# Fitting a helical minibinder to nuclear transport factor 2

A phenylalanine on a strand of nuclear transport factor 2 marks the site in question, where it joins other aromatic and aliphatic side chains beside a helix and the N-terminal loop.

Target sequence: MSLNPQYEDIGKGFVQQYYAIFDDPANRANVVNFYSATDSFMTFEGHQIQGAPKILEKVQSLSFQKITRVITTVDSQPTFDGGVLINVLGRLQTDEDQPHAYIQTFVLKPVGGSFFVQHDIFRLSLHDV

Starting design, a 68-residue minibinder: SLRANIRQYEDMLEFLRKLLGEAQRAHAEAEAAGDKEDAEDQQALINFVQQMIGINETILSRARRALQ

Computed backbone of the complex, before any changes:
């Protein structure tokens, strides 16, 4: 088993890059490049989506044009297969709506001498649901 | 604004290039130590950071061209 010793740097770099692209509506679709056509899973507010094409459809279906994001913390852990588990806690405001706390979890899996997002779980932290 | 976006991607490139330099040094140290597994892990990080740099450079090139 191999633990990637650079897990904190990978996690920090990935999160900063992912959100820079995602929060830019003109370039948001480019996040698809982080996902596998077949092996990536996204759970978005409880809705489960598999594969980069369907993940791209979901991302492009989001109609908001402005995101204001404040990251509270990024926690990263190495996985036994050389990947990285990443947990993001923050607040998110879309357009002129009220800000909401959110949690997003990524798992980066090593493949072919690089990484892809194997898991992506996004949840707004709504108190009264 | 387009100018604010350009500055944001420029800052991201600077951050990513620093991360790349650190990964390249760690890779060289693993090679020198004969630690093949660590060298492969560091090479995967290098490749991933280079991928992110490439995406950033493409976006930045398009944004600068649109500004002209």
């Amino acid at each position: 088993m191999s633990l990637n010793p650079q897990y904190e740097d990978i996690g920090k770099g990935f999160v900063q890059q992912y959100y820079a692209i995602f929060d830019d509506p003109a370039n948001r679709a480019n996040v698809v490049n982080f996902y596998s056509a077949t092996d990536s899973f996204m759970t978005f507010e409880g809705h489960q989506i598999q594969g980069a094409p369907k993940i791209l459809e979901k991302v492009q279906s989001l109609s908001f044009q402005k995101i204001t994001r404040v990251i509270t913390t990024v926690d990263s852990q190495p996985t036994f297969d050389g990947g990285v588990l990443i947990n993001v806690l923050g607040r998110l405001q879309t357009d002129e709506d009220q800000p909401h706390a959110y949690i997003q979890t990524f798992v980066l899996k090593p493949v072919g001498g690089s990484f892809f997002v194997q898991h992506d779980i996004f949840r707004l932290s709504l108190h009264d649901v | 604004s387009l100018r604010a976006n350009i500055r944001q991607y420029e800052d991201m490139l600077e951050f990513l290039r620093k991360l790349l330099g650190e990964a390249q040094r760690a890779h060289a140290e693993a090679e020198a130590a004969g630690d093949k597994e660590d060298a492969e892990d560091q090479q995967a990080l290098i490749n991933f950071v280079q991928q992110m740099i490439g995406i950033n450079e493409t976006i930045l090139s398009r944004a600068r061209r649109a500004l002209q």

All structures and binding changes here are computed from predicted complexes, and none is measured. Each mutant is made from the best design so far and compared with it, and mutations carry forward only where stated.

## 1. Ile59 to Leu

By the model's reckoning, the Ile59 to Leu mutant binds more weakly than the starting design. On binder helix 2, isoleucine rests against target Ile21 and Asn27, whereas leucine only grazes Asn27. Binder Tyr9 also loses its hydrogen bond to target Asp24, so the cost may not be purely local.

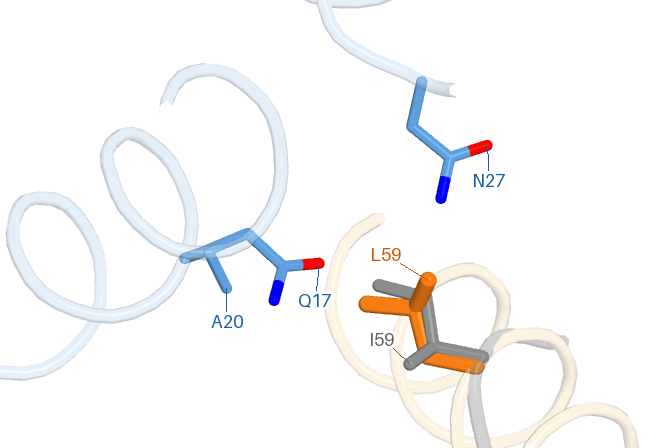
Ile59 to Leu near target Gln17, Ala20 and Asn27, with the old binder overlaid on the new pose (old side chain gray, new orange, target blue). The close-ups each come from a single predicted structure, whose polar contacts are dashed; a bond that most other predictions lack is treated as absent in the text.

## 2. Asp41 to Leu

Mutating Asp41 to Leu greatly raises predicted affinity. This helix 2 position trades a hydrogen bond to target Ser2 for packing against Ser2, Asn4, Gly82, Pro110 and Phe115. Such a partly nonpolar niche probably suits leucine better than a charge that needs water. Leu41 carries forward.

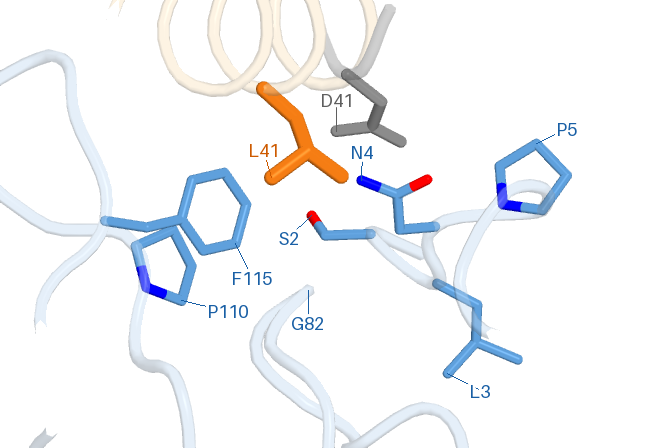
Asp41 to Leu among target Ser2, Asn4, Gly82, Pro110 and Phe115.

## 3. Met12 to His

The model flags Met12 to His as an affinity gain. On helix 1, methionine lies against target Gln16 and Gln17. Histidine keeps both, adds Gly13 and hydrogen-bonds to Gln17, suggesting that a compact polar ring suits this amide-rich surface. His12 carries forward.

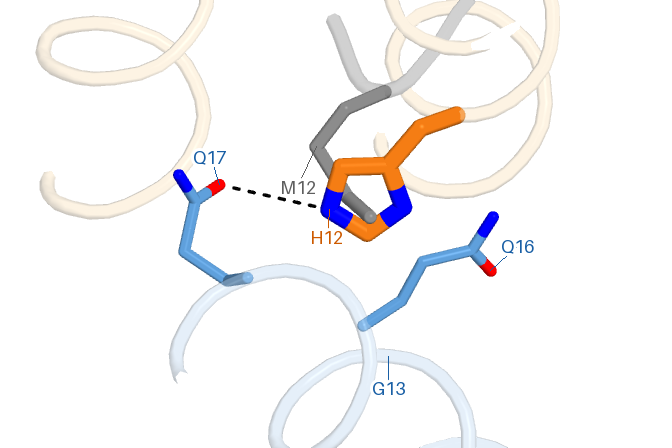
Met12 to His beside target Gly13, Gln16 and Gln17.

## 4. Met52 to Gln

The model estimates that Met52 to Gln diminishes binding. From helix 2, methionine reaches target Gln17 and Phe34, while glutamine keeps only Gln17. Binder His12 also shifts its hydrogen bond from target Gln17 to the Gly13 backbone. An amide may be too polar for this aromatic neighborhood.

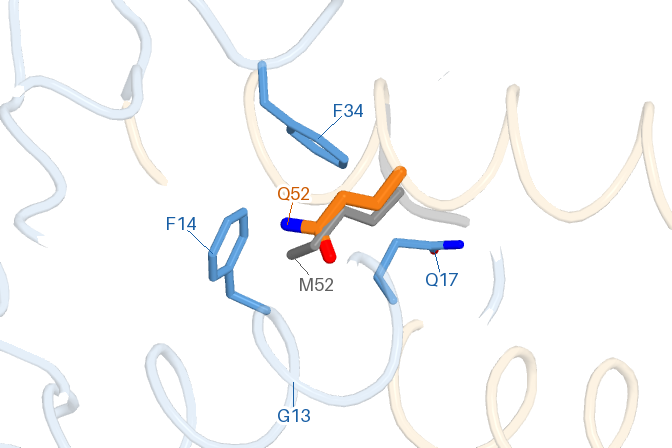
Met52 to Gln near target Gln17 and Phe34.

## 5. Met52 to Ile

Predicted affinity with Met52 to Ile trails that of the best design so far. Isoleucine likewise holds target Gln17 but misses Phe34, and binder Phe48 loses target Phe14. Being hydrophobic is apparently not enough here.

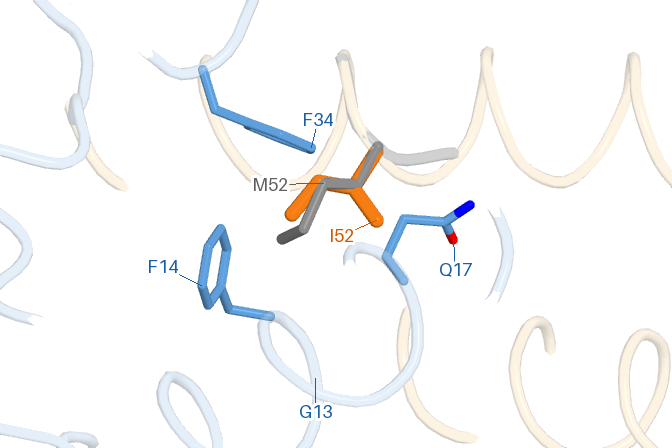
Met52 to Ile near target Phe14, Gln17 and Phe34.

## 6. Leu45 to Ile

As modelled, the Leu45 to Ile mutant binds about as well as the best design so far. This helix 2 side chain gives up target Gln6 but retains Ile10 and Phe115, which may be why either isomer serves. Leucine stays.

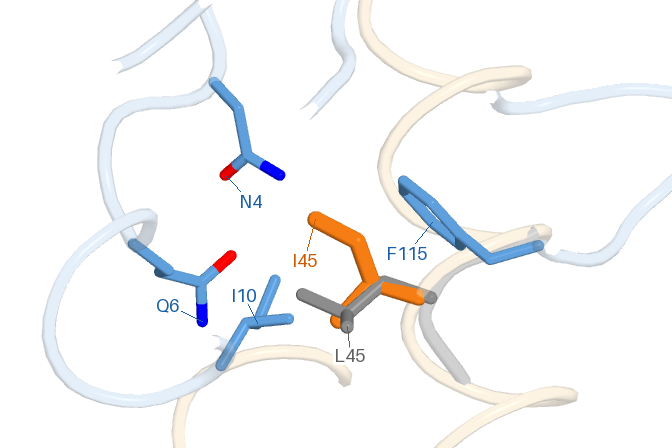
Leu45 to Ile beside target Gln6, Ile10 and Phe115.

## 7. Ala44 to Ile

Changing Ala44 to Ile lowers predicted affinity. The helix 2 alanine sits against target Gly113, Ser114 and Phe115. Isoleucine adds target Pro110, but binder Leu41 loses that same contact, so the extra bulk may crowd its neighbor.

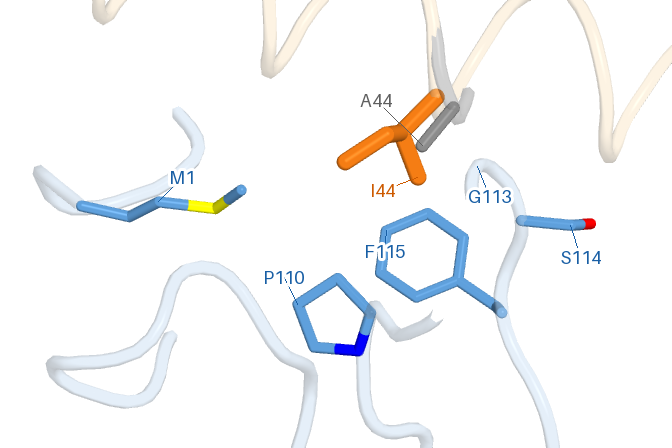
Ala44 to Ile against target Pro110, Gly113, Ser114 and Phe115.

## 8. Ala23 to Gly and Leu41 to Lys

Together, Ala23 to Gly and Leu41 to Lys register as a large loss of predicted affinity. Position 23, on helix 1, just brushes target Gln6 either way. Lysine abandons leucine's packing against target Asn4, Gly82 and Pro110 and finds no stable partner. That is the likelier cause, though glycine could also weaken the helix.

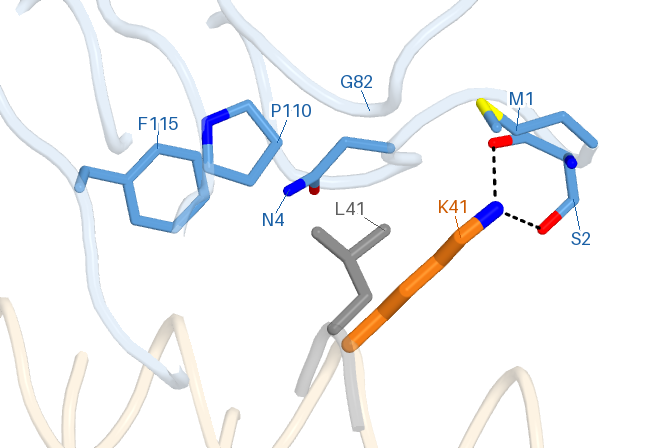
Leu41 to Lys near target Asn4, Gly82 and Pro110.

## 9. Phe15 to Met and Asn56 to Ser

Phe15 to Met with Asn56 to Ser is estimated to weaken binding. On helix 1, phenylalanine covers target Asp9, Lys12 and Gly13, while methionine meets only Gly13. On helix 2, serine hydrogen-bonds to target Gln17, which asparagine only skimmed. Losing the flat ring may outweigh that bond, but the two effects cannot be separated.

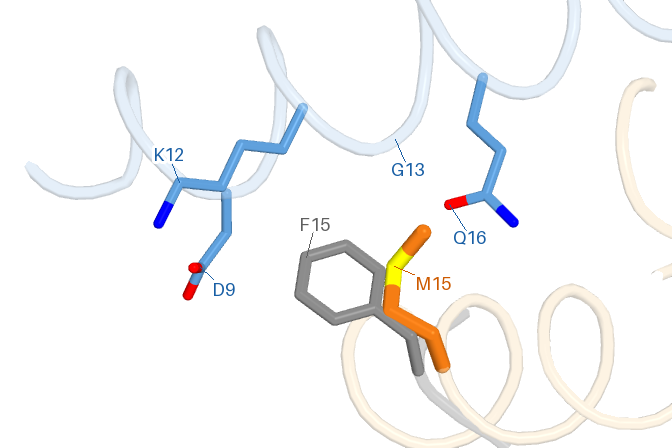
Phe15 to Met beside target Asp9, Lys12 and Gly13.

## 10. Ala44 to Arg

Computed affinity with Ala44 to Arg falls below that of the best design so far. Arginine keeps alanine's partners and reaches target Pro110, while binder Leu41 slips off target Asn4 and Pro110 and meets Tyr7. Again, bulk seems to disturb Leu41.

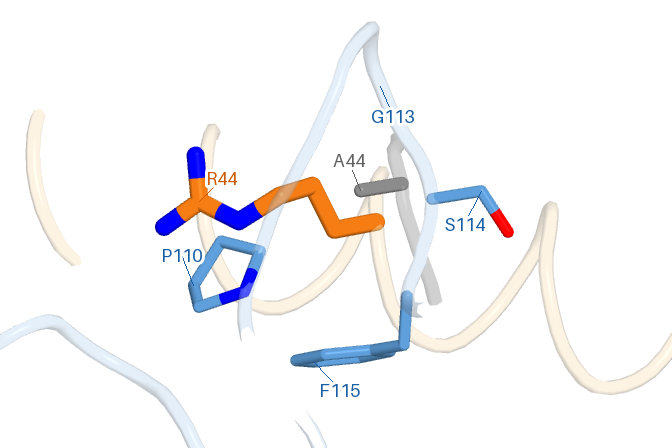
Ala44 to Arg against target Pro110, Gly113, Ser114 and Phe115.

## 11. Phe48 to Arg

By the model's reckoning, the Phe48 to Arg mutant is a far weaker binder. The helix 2 phenylalanine nestles among target Phe14, Phe34, Leu108 and Phe115. With arginine, the binder cannot be placed reliably at all, plausibly because this hydrophobic pocket does little to offset a buried charge.

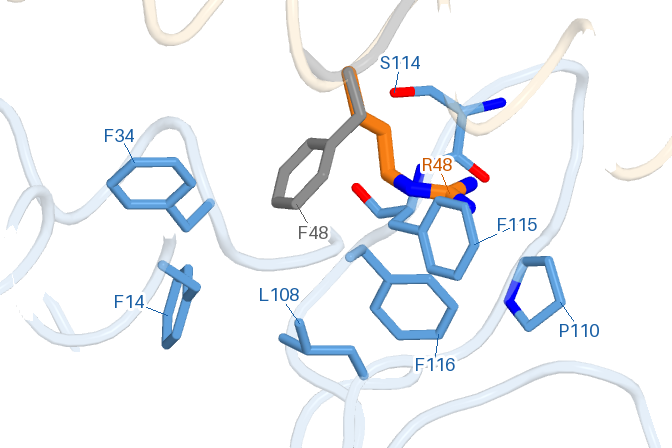
Phe48 to Arg, overlaid on the earlier design's pose, among target Phe14, Phe34, Leu108 and Phe115.

## 12. Met52 to Leu

Mutating Met52 to Leu reduces predicted affinity. Both side chains contact target Gln17 and Phe34, so the contacts do not explain the loss.

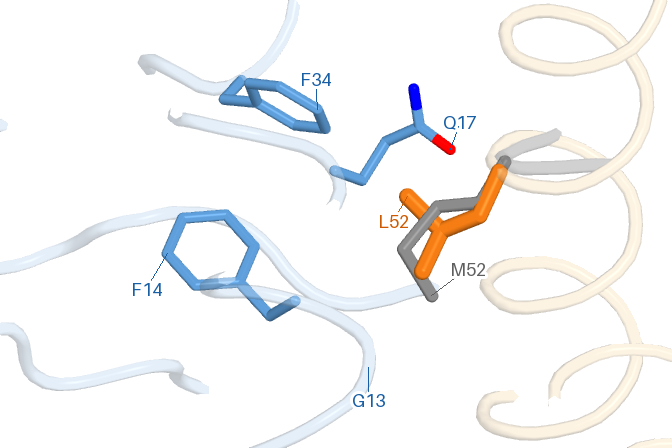
Met52 to Leu near target Gln17 and Phe34.

## 13. Phe48 to Ile

The model flags Phe48 to Ile as a large affinity loss. Isoleucine keeps target Phe115 but loses Phe14, Phe34 and Leu108, and the binder shifts on the surface. A smaller, branched side chain probably cannot fill the pocket as the ring does.

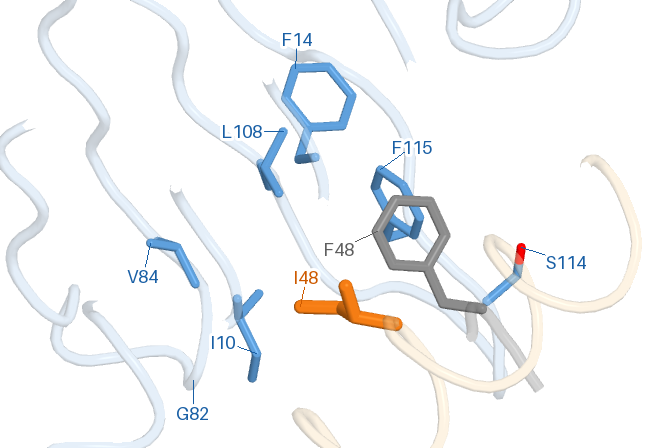
Phe48 to Ile near target Phe14, Phe34, Leu108 and Phe115.

## 14. His12 to Arg

The model estimates that His12 to Arg sharply diminishes binding. Arginine lies along target Gln16, Gln17 and Ala20, lacking histidine's Gly13 contact and its hydrogen bond to Gln17. Polarity alone seems no substitute for the ring's fit.

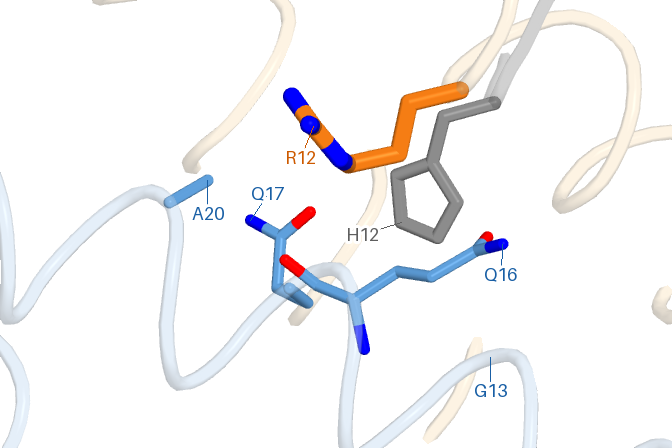
His12 to Arg beside target Gly13, Gln16, Gln17 and Ala20.

## 15. Leu45 to Ser

Predicted affinity with Leu45 to Ser trails that of the best design so far. Serine hydrogen-bonds to target Asn4 but surrenders packing against Gln6, Ile10 and Phe115. Although binder Leu19 and Phe48 now meet target Ile10, position 45 may need some nonpolar contact of its own.

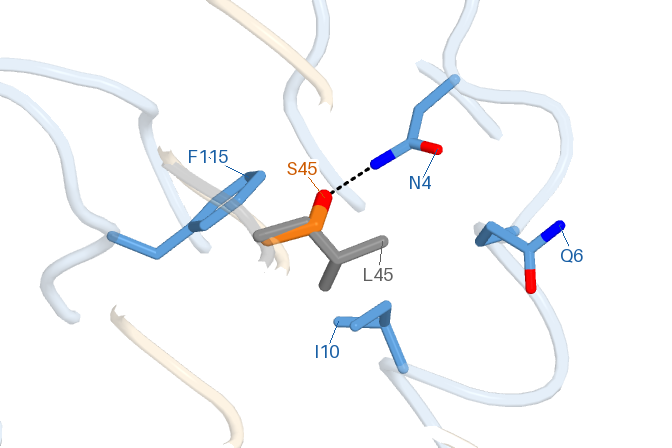
Leu45 to Ser near target Asn4, Gln6, Ile10 and Phe115.

## 16. Ile59 to Leu

Now made alongside Leu41 and His12, Ile59 to Leu gives a stronger binder by the model's reckoning. Here isoleucine only grazes target Gln17, Ile21 and Asn27, while leucine settles against Asn27 and binder Ile55 gains target Gln17. The reversal from the first mutant may arise because isoleucine now has little packing to lose. Leu59 carries forward.

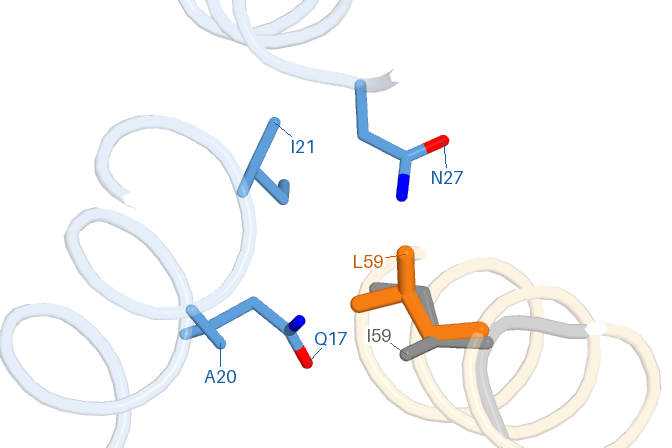
Ile59 to Leu near target Gln17, Ala20, Ile21 and Asn27.

## 17. Leu45 to Thr and Arg62 to Gln

Introducing Leu45 to Thr and Arg62 to Gln raises predicted affinity. Threonine, carrying both a hydroxyl and a methyl, drops target Gln6 and Phe115 but keeps Ile10 and hydrogen-bonds to Asn4. Binder Gln42 switches its hydrogen bond from target Gln6 to Asn4, and binder Leu19 and Phe48 gain target Ile10. Farther along helix 2, glutamine preserves arginine's hydrogen bond to target Asn27. Neither mutation can be credited alone, and both carry forward.

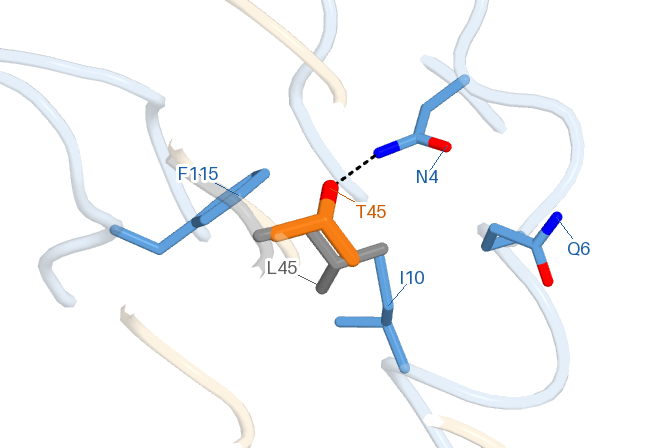
Leu45 to Thr near target Asn4, Gln6, Ile10 and Phe115.

## 18. Gln51 to Pro

Gln51 to Pro registers as a loss of predicted affinity. Glutamine lightly touches target Asn33, Phe34 and Ser114, whereas proline makes no lasting contact. Binder His12 and Met52 also lose packing against target Gln17 and Phe14, respectively. Lacking a backbone amide hydrogen, proline may distort helix 2.

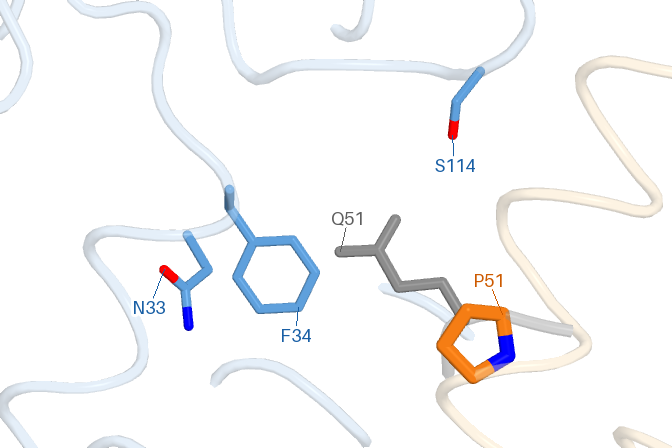
Gln51 to Pro near target Asn33, Phe34 and Ser114.

## What this target wants from a binder

The best design overall combines Met12 to His, Asp41 to Leu, Leu45 to Thr, Ile59 to Leu and Arg62 to Gln. It is predicted to bind far better than the start, with a confidently modelled interface.

Final sequence: SLRANIRQYEDHLEFLRKLLGEAQRAHAEAEAAGDKEDAELQQATINFVQQMIGINETLLSQARRALQ

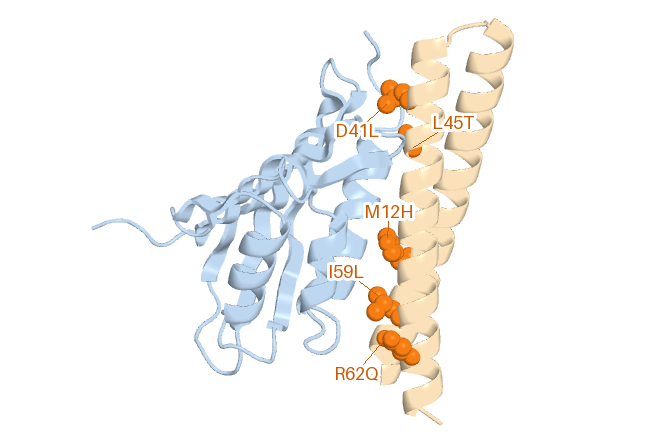
The whole final complex, with the target pale blue, the binder pale orange and side chains that differ from the start as orange spheres.

The predictions favor a hydrophobic center on binder helix 2: an aromatic ring at 48 for the target's phenylalanine-lined pocket, leucine at 41 against target Pro110, a small alanine at 44, and methionine at 52. On helix 1 they favor rings over target Gly13, namely histidine at 12 and, less certainly, phenylalanine at 15.

Binder position 45 appears to need contact with target Ile10, and does best as threonine paired with glutamine at 62. Leucine at 59 helps or hurts depending on the rest of the design. The predictions argue against charge at 41 or 48, a smaller side chain at 48, bulk at 44, arginine at 12, serine at 45 and proline at 51.